The target is a bacterial DUF1330 domain-containing protein.

Target sequence: MEIAQTPKPEQIKELMSGPEDTPVVMVNLLSFKQEADGGNEGMTGLESYSLYAGHMKKFVESKGGRFIWSGRVDSMVIGESDADFQIVALVEYPSRKAFLEIASSPHVAEIGQDRAKGLSGQWLIATTESSIQTLATK

Starting nanobody, numbered sequentially: EVQLVESGGGLVQPGGSLTLSCAASGSISSITILAWYRQAPGKKRELVAGILKQYLFFYMDSVKGRFTISRDNAKNSVYLQMNSLRAEDTAVYYCAAEHIRDDDDDYWGQGTLVTVSS

A model of the two together, with the target as the first chain:
Amino acid sequence: MEIAQTPKPEQIKELMSGPEDTPVVMVNLLSFKQEADGGNEGMTGLESYSLYAGHMKKFVESKGGRFIWSGRVDSMVIGESDADFQIVALVEYPSRKAFLEIASSPHVAEIGQDRAKGLSGQWLIATTESSIQTLATK
Amino acid sequence: EVQLVESGGGLVQPGGSLTLSCAASGSISSITILAWYRQAPGKKRELVAGILKQYLFFYMDSVKGRFTISRDNAKNSVYLQMNSLRAEDTAVYYCAAEHIRDDDDDYWGQGTLVTVSS
Repeated sequence: MEIAQTPKPEQIKELMSGPEDTPVVMVNLLSFKQEADGGNEGMTGLESYSLYAGHMKKFVESKGGRFIWSGRVDSMVIGESDADFQIVALVEYPSRKAFLEIASSPHVAEIGQDRAKGLSGQWLIATTESSIQTLATK
Repeated sequence: EVQLVESGGGLVQPGGSLTLSCAASGSISSITILAWYRQAPGKKRELVAGILKQYLFFYMDSVKGRFTISRDNAKNSVYLQMNSLRAEDTAVYYCAAEHIRDDDDDYWGQGTLVTVSS
């Protein structure tokens, strides 16, 4: 499965057809360039991404989102991936609409240059809090 | 309802540049997703570039840094600037106006041919 920096139109449509007016937890699996490009040469990809991440955290929180958890990937215990994911982050947004408004805002377009220069790609997975027991009983 | 007409295709040498234009018959200011797709002979249609609203841009990996999508709401137009063209960019290019909501139809142009050849 492939990593990317940005979604496709069909992925946006599918996101917006999901549950309305409920929180969404975005699961980020992040892979960084060894060296940043596009004018940030001399930085690692993670260093360049961190410039964006600092501003993004404040902005997301100002819009009612929260950063639930993040961690460095130490190893793959089960499974294999061509992508070398280095960080996992869980970010809650008040709704799928709120996520889209944030992601498509002029502020994120401005700060997102440092993300693009540092990020090799990611998976971004929209989830609703639940349990296996709840999902199995329908 | 929106009608889309592409223009600007043609024959170009490798390393060359072209600008594709997509003129809309109605206002595109309310359209959520504007995109360019391409289809080479015998291949599936693939996304090339897109804009969500005004600020979220997406590109397929093979065109990043070479292609730029833009929109001009005042002129009801979408553009694709293609630089450093390669033979594998040869395809029919389609402009699309896509809605997020399930109950709305997407709009497609008829396509413009781009040929990259020596």

All structures and binding effects here are computed predictions, not measurements.

## Candidate 1

Q: Is the Y55N variant predicted to bind more tightly or more loosely than the starting design?

A: More loosely. The binder's Tyr55, in CDR2, lies against target Ser104, Ser105, Pro106 and Ala109. Small, polar asparagine probably cannot replace that broad ring, though the variant yields no reliable structure to inspect.

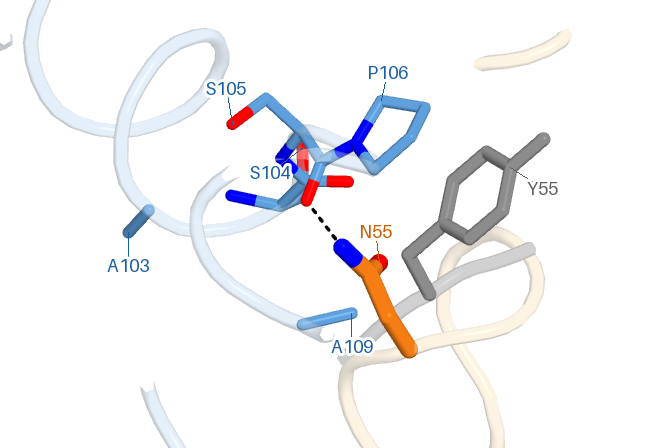
Y55N near target Ala103 to Pro106 and Ala109, with the old side chain gray, the new one orange and target residues blue. Throughout, dashed lines are the polar contacts of just the one model drawn; the text goes by what most predictions agree on, which may be fewer bonds.

## Candidate 2

Q: Does Y55V improve predicted binding, or is it a liability?

A: It's a liability, so the starting design remains the running best. The binder's placement is again uncertain, but valine's result suggests that hydrophobicity alone cannot replace tyrosine's reach.

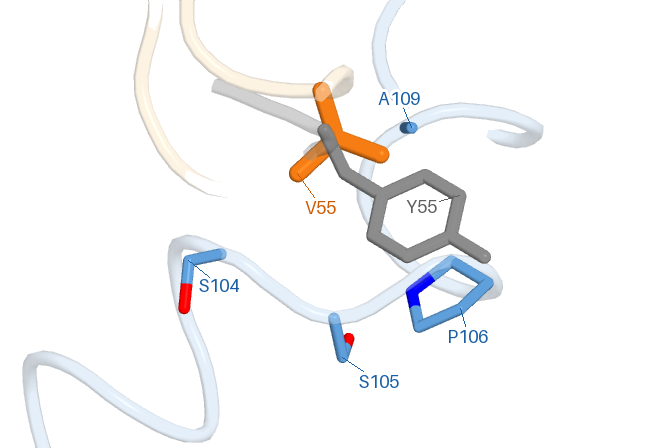
Y55V near target Ser104, Ser105, Pro106 and Ala109.

## Candidate 3

Q: Would I regret ordering F58M with I100V?

A: No, predicted binding improves greatly, and both swaps carry forward. In CDR2, Phe58 rests on target Pro7, whereas Met58 reaches Pro7, Lys8, Pro9 and Ile12, perhaps because a flexible chain follows this surface better. In CDR3, Val100 keeps Ile100's contact with target Met16 but not Ile12 in this model. The binder's Leu52 and Leu56 also gain target Ser104 and Ala103, respectively. This comparison cannot divide the credit between the swaps.

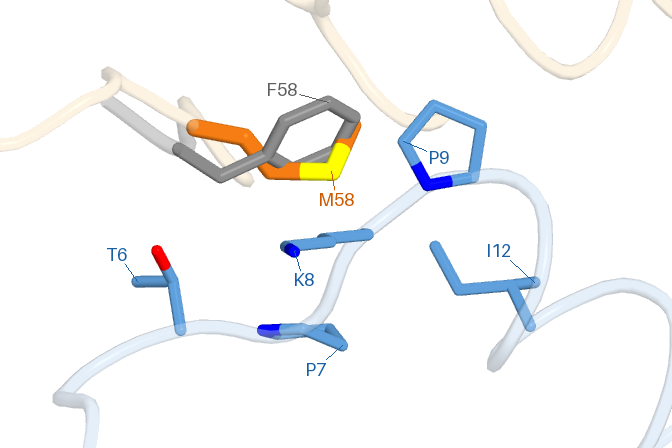
F58M near target Thr6 to Pro9 and Ile12.

## Candidate 4

Q: What is the expected affinity change for T32D?

A: An increase, and the swap joins the running best. Neither threonine nor negatively charged aspartate at this CDR1 position touches the target consistently. The binder's Val100 gains contact with target Leu100, but the contacts offer no direct explanation.

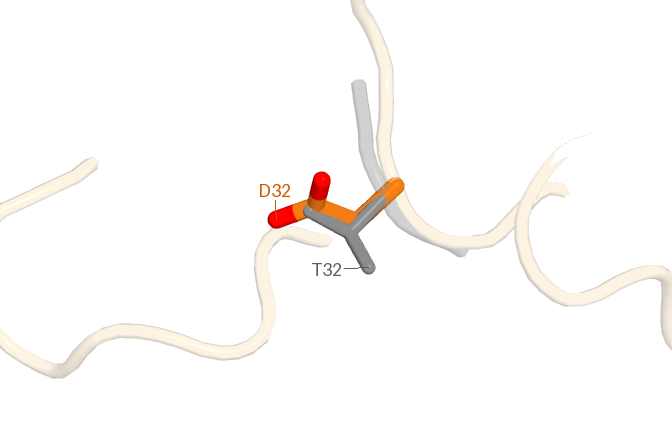
T32D, with no target residue close enough to draw.

## Candidate 5

Q: Does D106Y tighten or loosen modelled binding relative to the running best?

A: It loosens it. Asp106 in CDR3 forms a salt bridge with target Lys13, which uncharged tyrosine only grazes. Losing the charge pair probably outweighs a new contact between binder Leu56 and target Pro7.

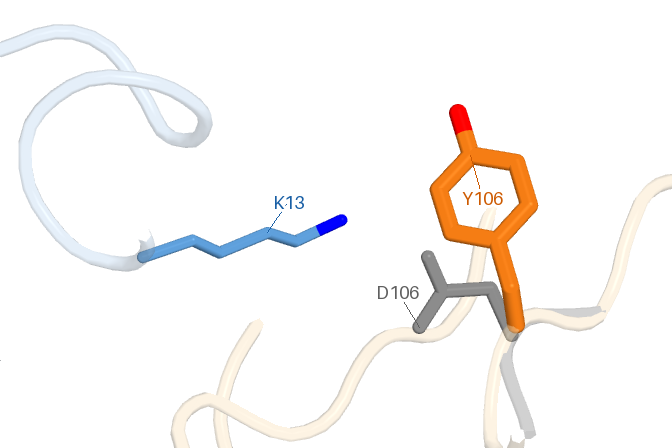
D106Y near target Lys13.

## Candidate 6

Q: Is Y55L with D102N an improvement or a liability?

A: A large predicted liability. The binder's Tyr55 covers target Ser105, Pro106 and Ala109, while leucine keeps only Pro106. In CDR3, Asn102 loses Asp102's faint touch on target Ser17, and binder Leu56 gains target Thr6. The lost ring seems the likelier cause, but neither swap is tested alone.

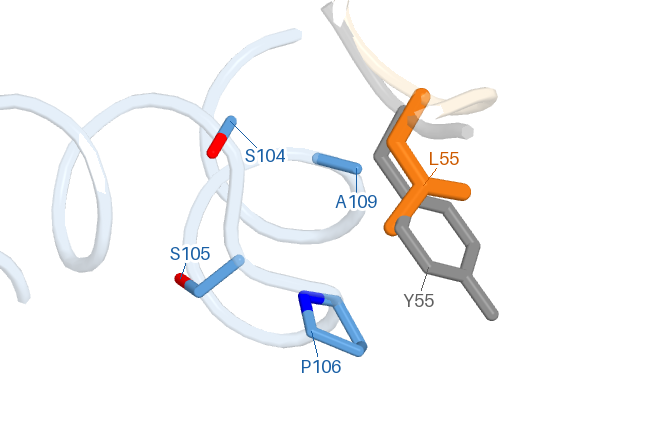
Y55L near target Ser104, Ser105, Pro106 and Ala109.

## Candidate 7

Q: Is M58Y a swap I'd regret?

A: Probably, as predicted binding gets much worse. Tyrosine keeps target Lys8 and Pro9 but loses Pro7 and Ile12. Other contacts rearrange too: binder Ile33 trades target Ile12 for Lys13, and framework Leu47 loses target Lys8. The rigid ring seems to fit poorly where methionine can bend.

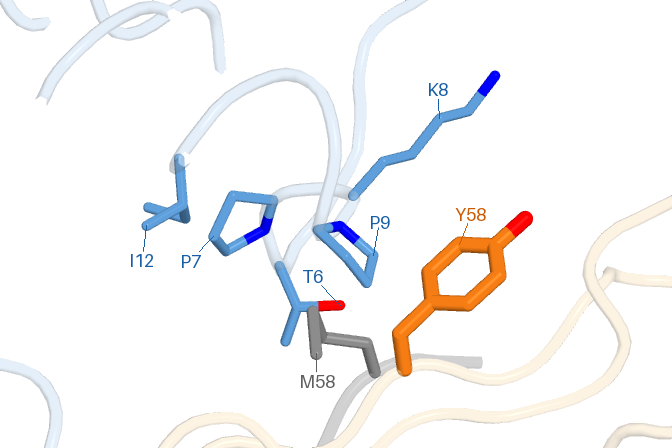
M58Y near target Thr6 to Pro9 and Ile12.

## Candidate 8

Q: How is affinity expected to change with Y55T?

A: It decreases. Threonine hydrogen-bonds to the backbone of target Ser104 but gives up tyrosine's packing against Ser105, Pro106 and Ala109. That bond, even with binder Leu56 now reaching target Thr6, apparently cannot repay the lost surface.

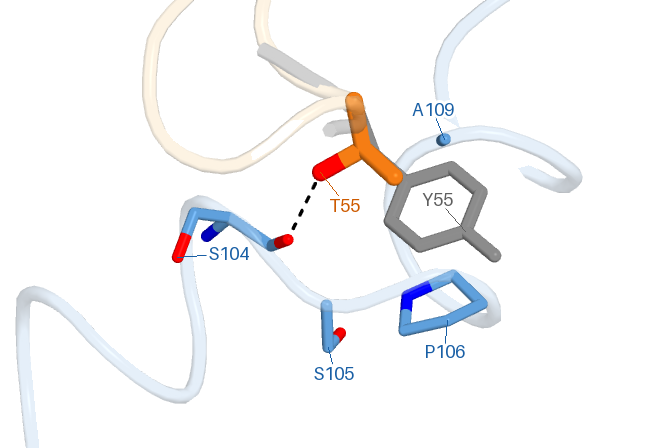
Y55T near target Ser104, Ser105, Pro106 and Ala109.

## Candidate 9

Q: With D102S and D106E together, is binding tighter or looser?

A: Neither; it is predicted to be about the same, so the running best stands. Glu106 preserves the binder's salt bridge to target Lys13, and Ser102 exchanges a glancing contact with target Ser17 for one with Lys13. Charge may matter more than length at position 106.

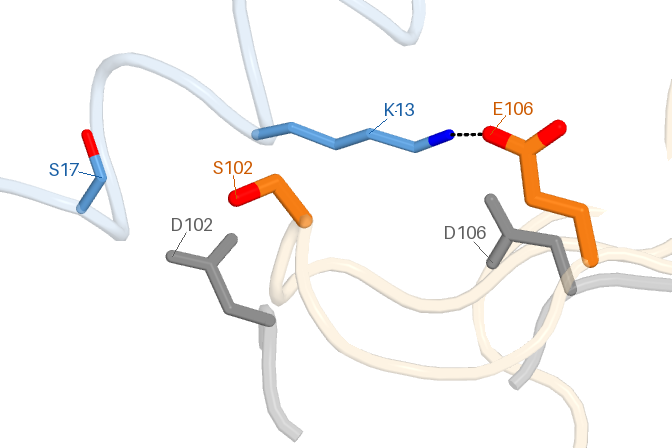
D106E and D102S near target Lys13 and Ser17.

## Candidate 10

Q: Does I33Y with E98S help or hurt?

A: It hurts predicted binding badly. Ile33 in CDR1 sits against target Pro9 and Ile12, while Glu98 in CDR3 lies along target Lys13 and forms a salt bridge with it. The variant cannot be placed reliably, so added bulk, lost charge or both could be responsible.

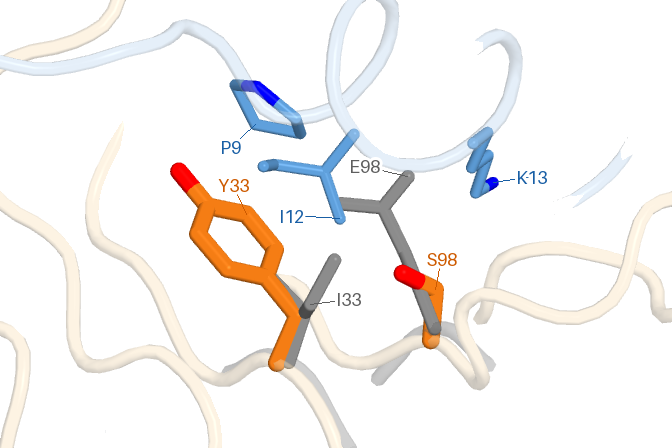
I33Y and E98S near target Pro9, Ile12 and Lys13.

## Candidate 11

Q: Would I be sorry to have ordered I33V?

A: Probably; computed binding weakens. Valine, one carbon smaller, keeps target Pro9 but no longer reaches Ile12. The binder's Tyr55 also loses target Ala109, and its Glu98 loses packing against target Lys13. The trim may loosen the fit beyond its own site.

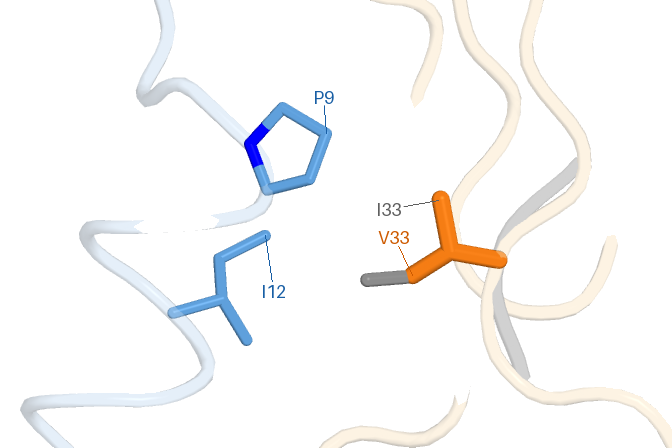
I33V near target Pro9 and Ile12.

## Candidate 12

Q: What affinity change is expected from M58S with E98W?

A: A large decrease. Serine replaces methionine's broad packing with a hydrogen bond to the backbone of target Pro7. Tryptophan leans on target Pro9 and Lys13 but cannot form glutamate's salt bridge. Binder Tyr37 gains a hydrogen bond to target Glu10, while CDR2 loses contacts with target Ala103 and Ser104. Either swap could drive the decline.

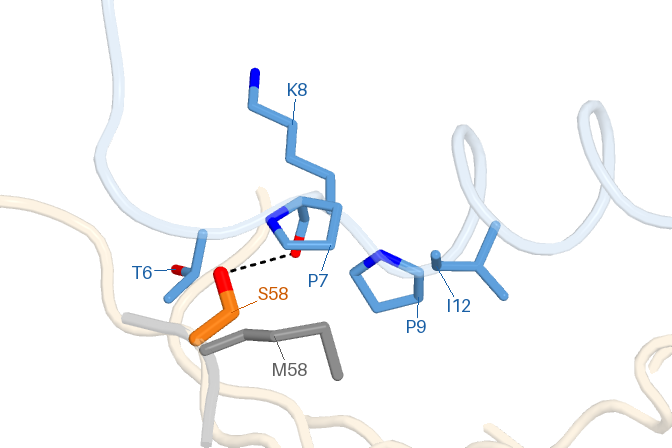
M58S near target Thr6 to Pro9 and Ile12.

## Candidate 13

Q: Is the M58F variant modelled to bind more tightly or more loosely than the running best?

A: Far more loosely. The restored phenylalanine meets only target Thr6, giving up Pro7, Lys8, Pro9 and Ile12. Binder Tyr55 and Val100 also lose target Ala109 and Leu100, respectively. This reversal isolates position 58 and suggests that methionine supplies much of candidate 3's gain.

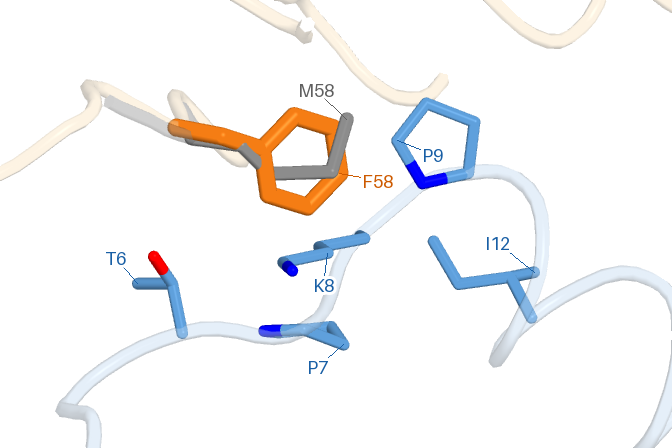
M58F near target Thr6 to Pro9 and Ile12.

## Candidate 14

Q: Does I33Y with M58L improve binding, or is the pair a liability?

A: It's a severe predicted liability. Tyr33 hydrogen-bonds to the backbone of target Pro9 and touches Met16, replacing isoleucine's packing on Pro9 and Ile12. Leu58 keeps methionine's partners except target Lys8. The whole binder shifts, and its Leu52 loses target Ile12 while its Asp61 nears the like-charged target Glu2. Bulk at position 33 may force this move, but the swaps are not separated.

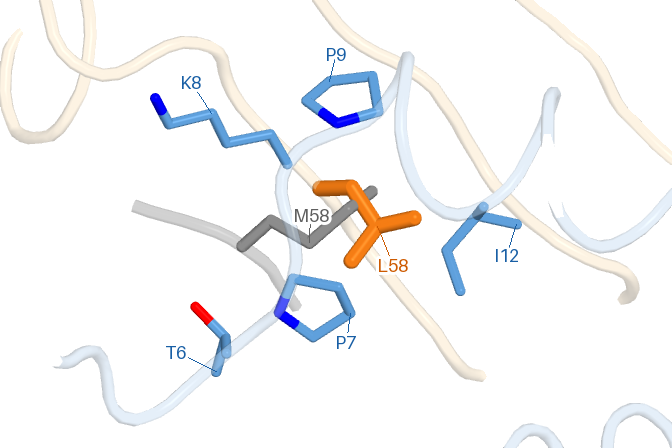
M58L near target Thr6 to Pro9 and Ile12.

## Candidate 15

Q: Would I regret choosing L56S with V100Q?

A: Probably, since predicted binding falls sharply. Leu56 in CDR2 covers target Ala103 and Ser104, and in the running best Val100 nestles among target Ile12, Met16 and Leu100. Polar replacements plausibly suit these largely nonpolar contacts poorly, but there is no dependable structure, and neither swap can be singled out.

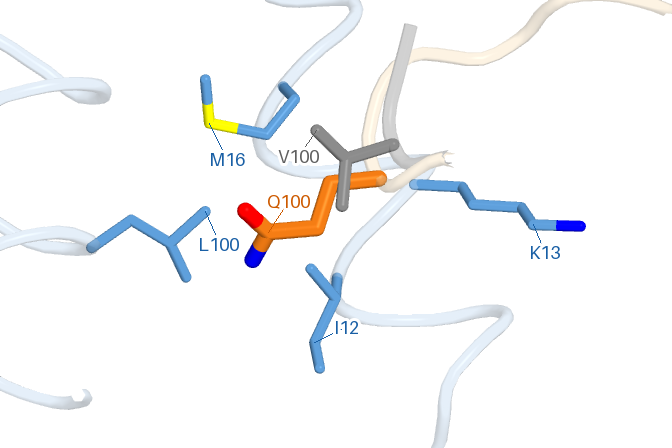
V100Q, laid onto the earlier design's pose, near target Ile12, Lys13, Met16 and Leu100.

## Candidate 16

Q: What is the expected effect of L52Y on affinity?

A: An increase, and the swap is kept. Tyrosine at this CDR2 position touches the same target residues as leucine: Ile12, Leu100 and Ser104. Meanwhile, binder Ile33 and Val100 lose target Ile12, and binder Lys53 loses target Ser104. The larger ring may fill the space more fully, though the contacts alone do not explain the gain.

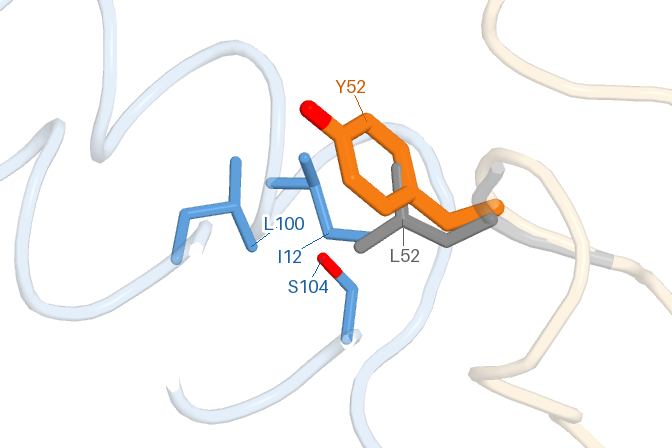
L52Y near target Ile12, Leu100 and Ser104.

## What the predictions favor

The overall best is candidate 16, which carries T32D, L52Y, F58M and I100V. Its interface is confidently modelled, and it is predicted to bind far better than the start.

Final sequence: EVQLVESGGGLVQPGGSLTLSCAASGSISSIDILAWYRQAPGKKRELVAGIYKQYLFMYMDSVKGRFTISRDNAKNSVYLQMNSLRAEDTAVYYCAAEHVRDDDDDYWGQGTLVTVSS

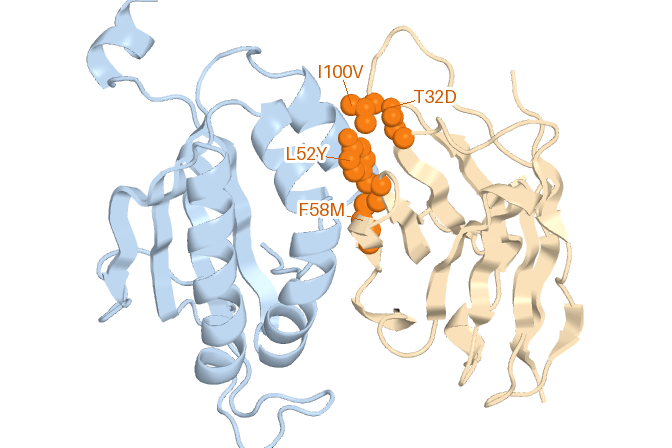
The final complex, with the target pale blue, the binder pale orange and side chains that differ from the start as orange spheres.

The predictions favor broad, well-fitted packing from CDR2. Binder position 58 prefers flexible methionine along target Pro7 to Pro9 and Ile12. Position 55 prefers tyrosine over target Ser105, Pro106 and Ala109, and position 52 prefers tyrosine to leucine against target Ile12, Leu100 and Ser104.

Around these, the best design keeps nonpolar Ile33, Leu56 and Val100, and pairs its acidic Glu98 and Asp106 with target Lys13. Glutamate also appears acceptable at 106, and binder Asp32 is favored without a steady contact. The evidence for positions 56, 98 and 100 comes only from paired swaps.

The predictions argue against phenylalanine or tyrosine at 58, smaller side chains at 55, trimming Ile33 and removing the charge facing target Lys13. Less certainly, they disfavor bulk at 33 and polar residues at 56 and 100. In these models, a new hydrogen bond does not make up for lost packing.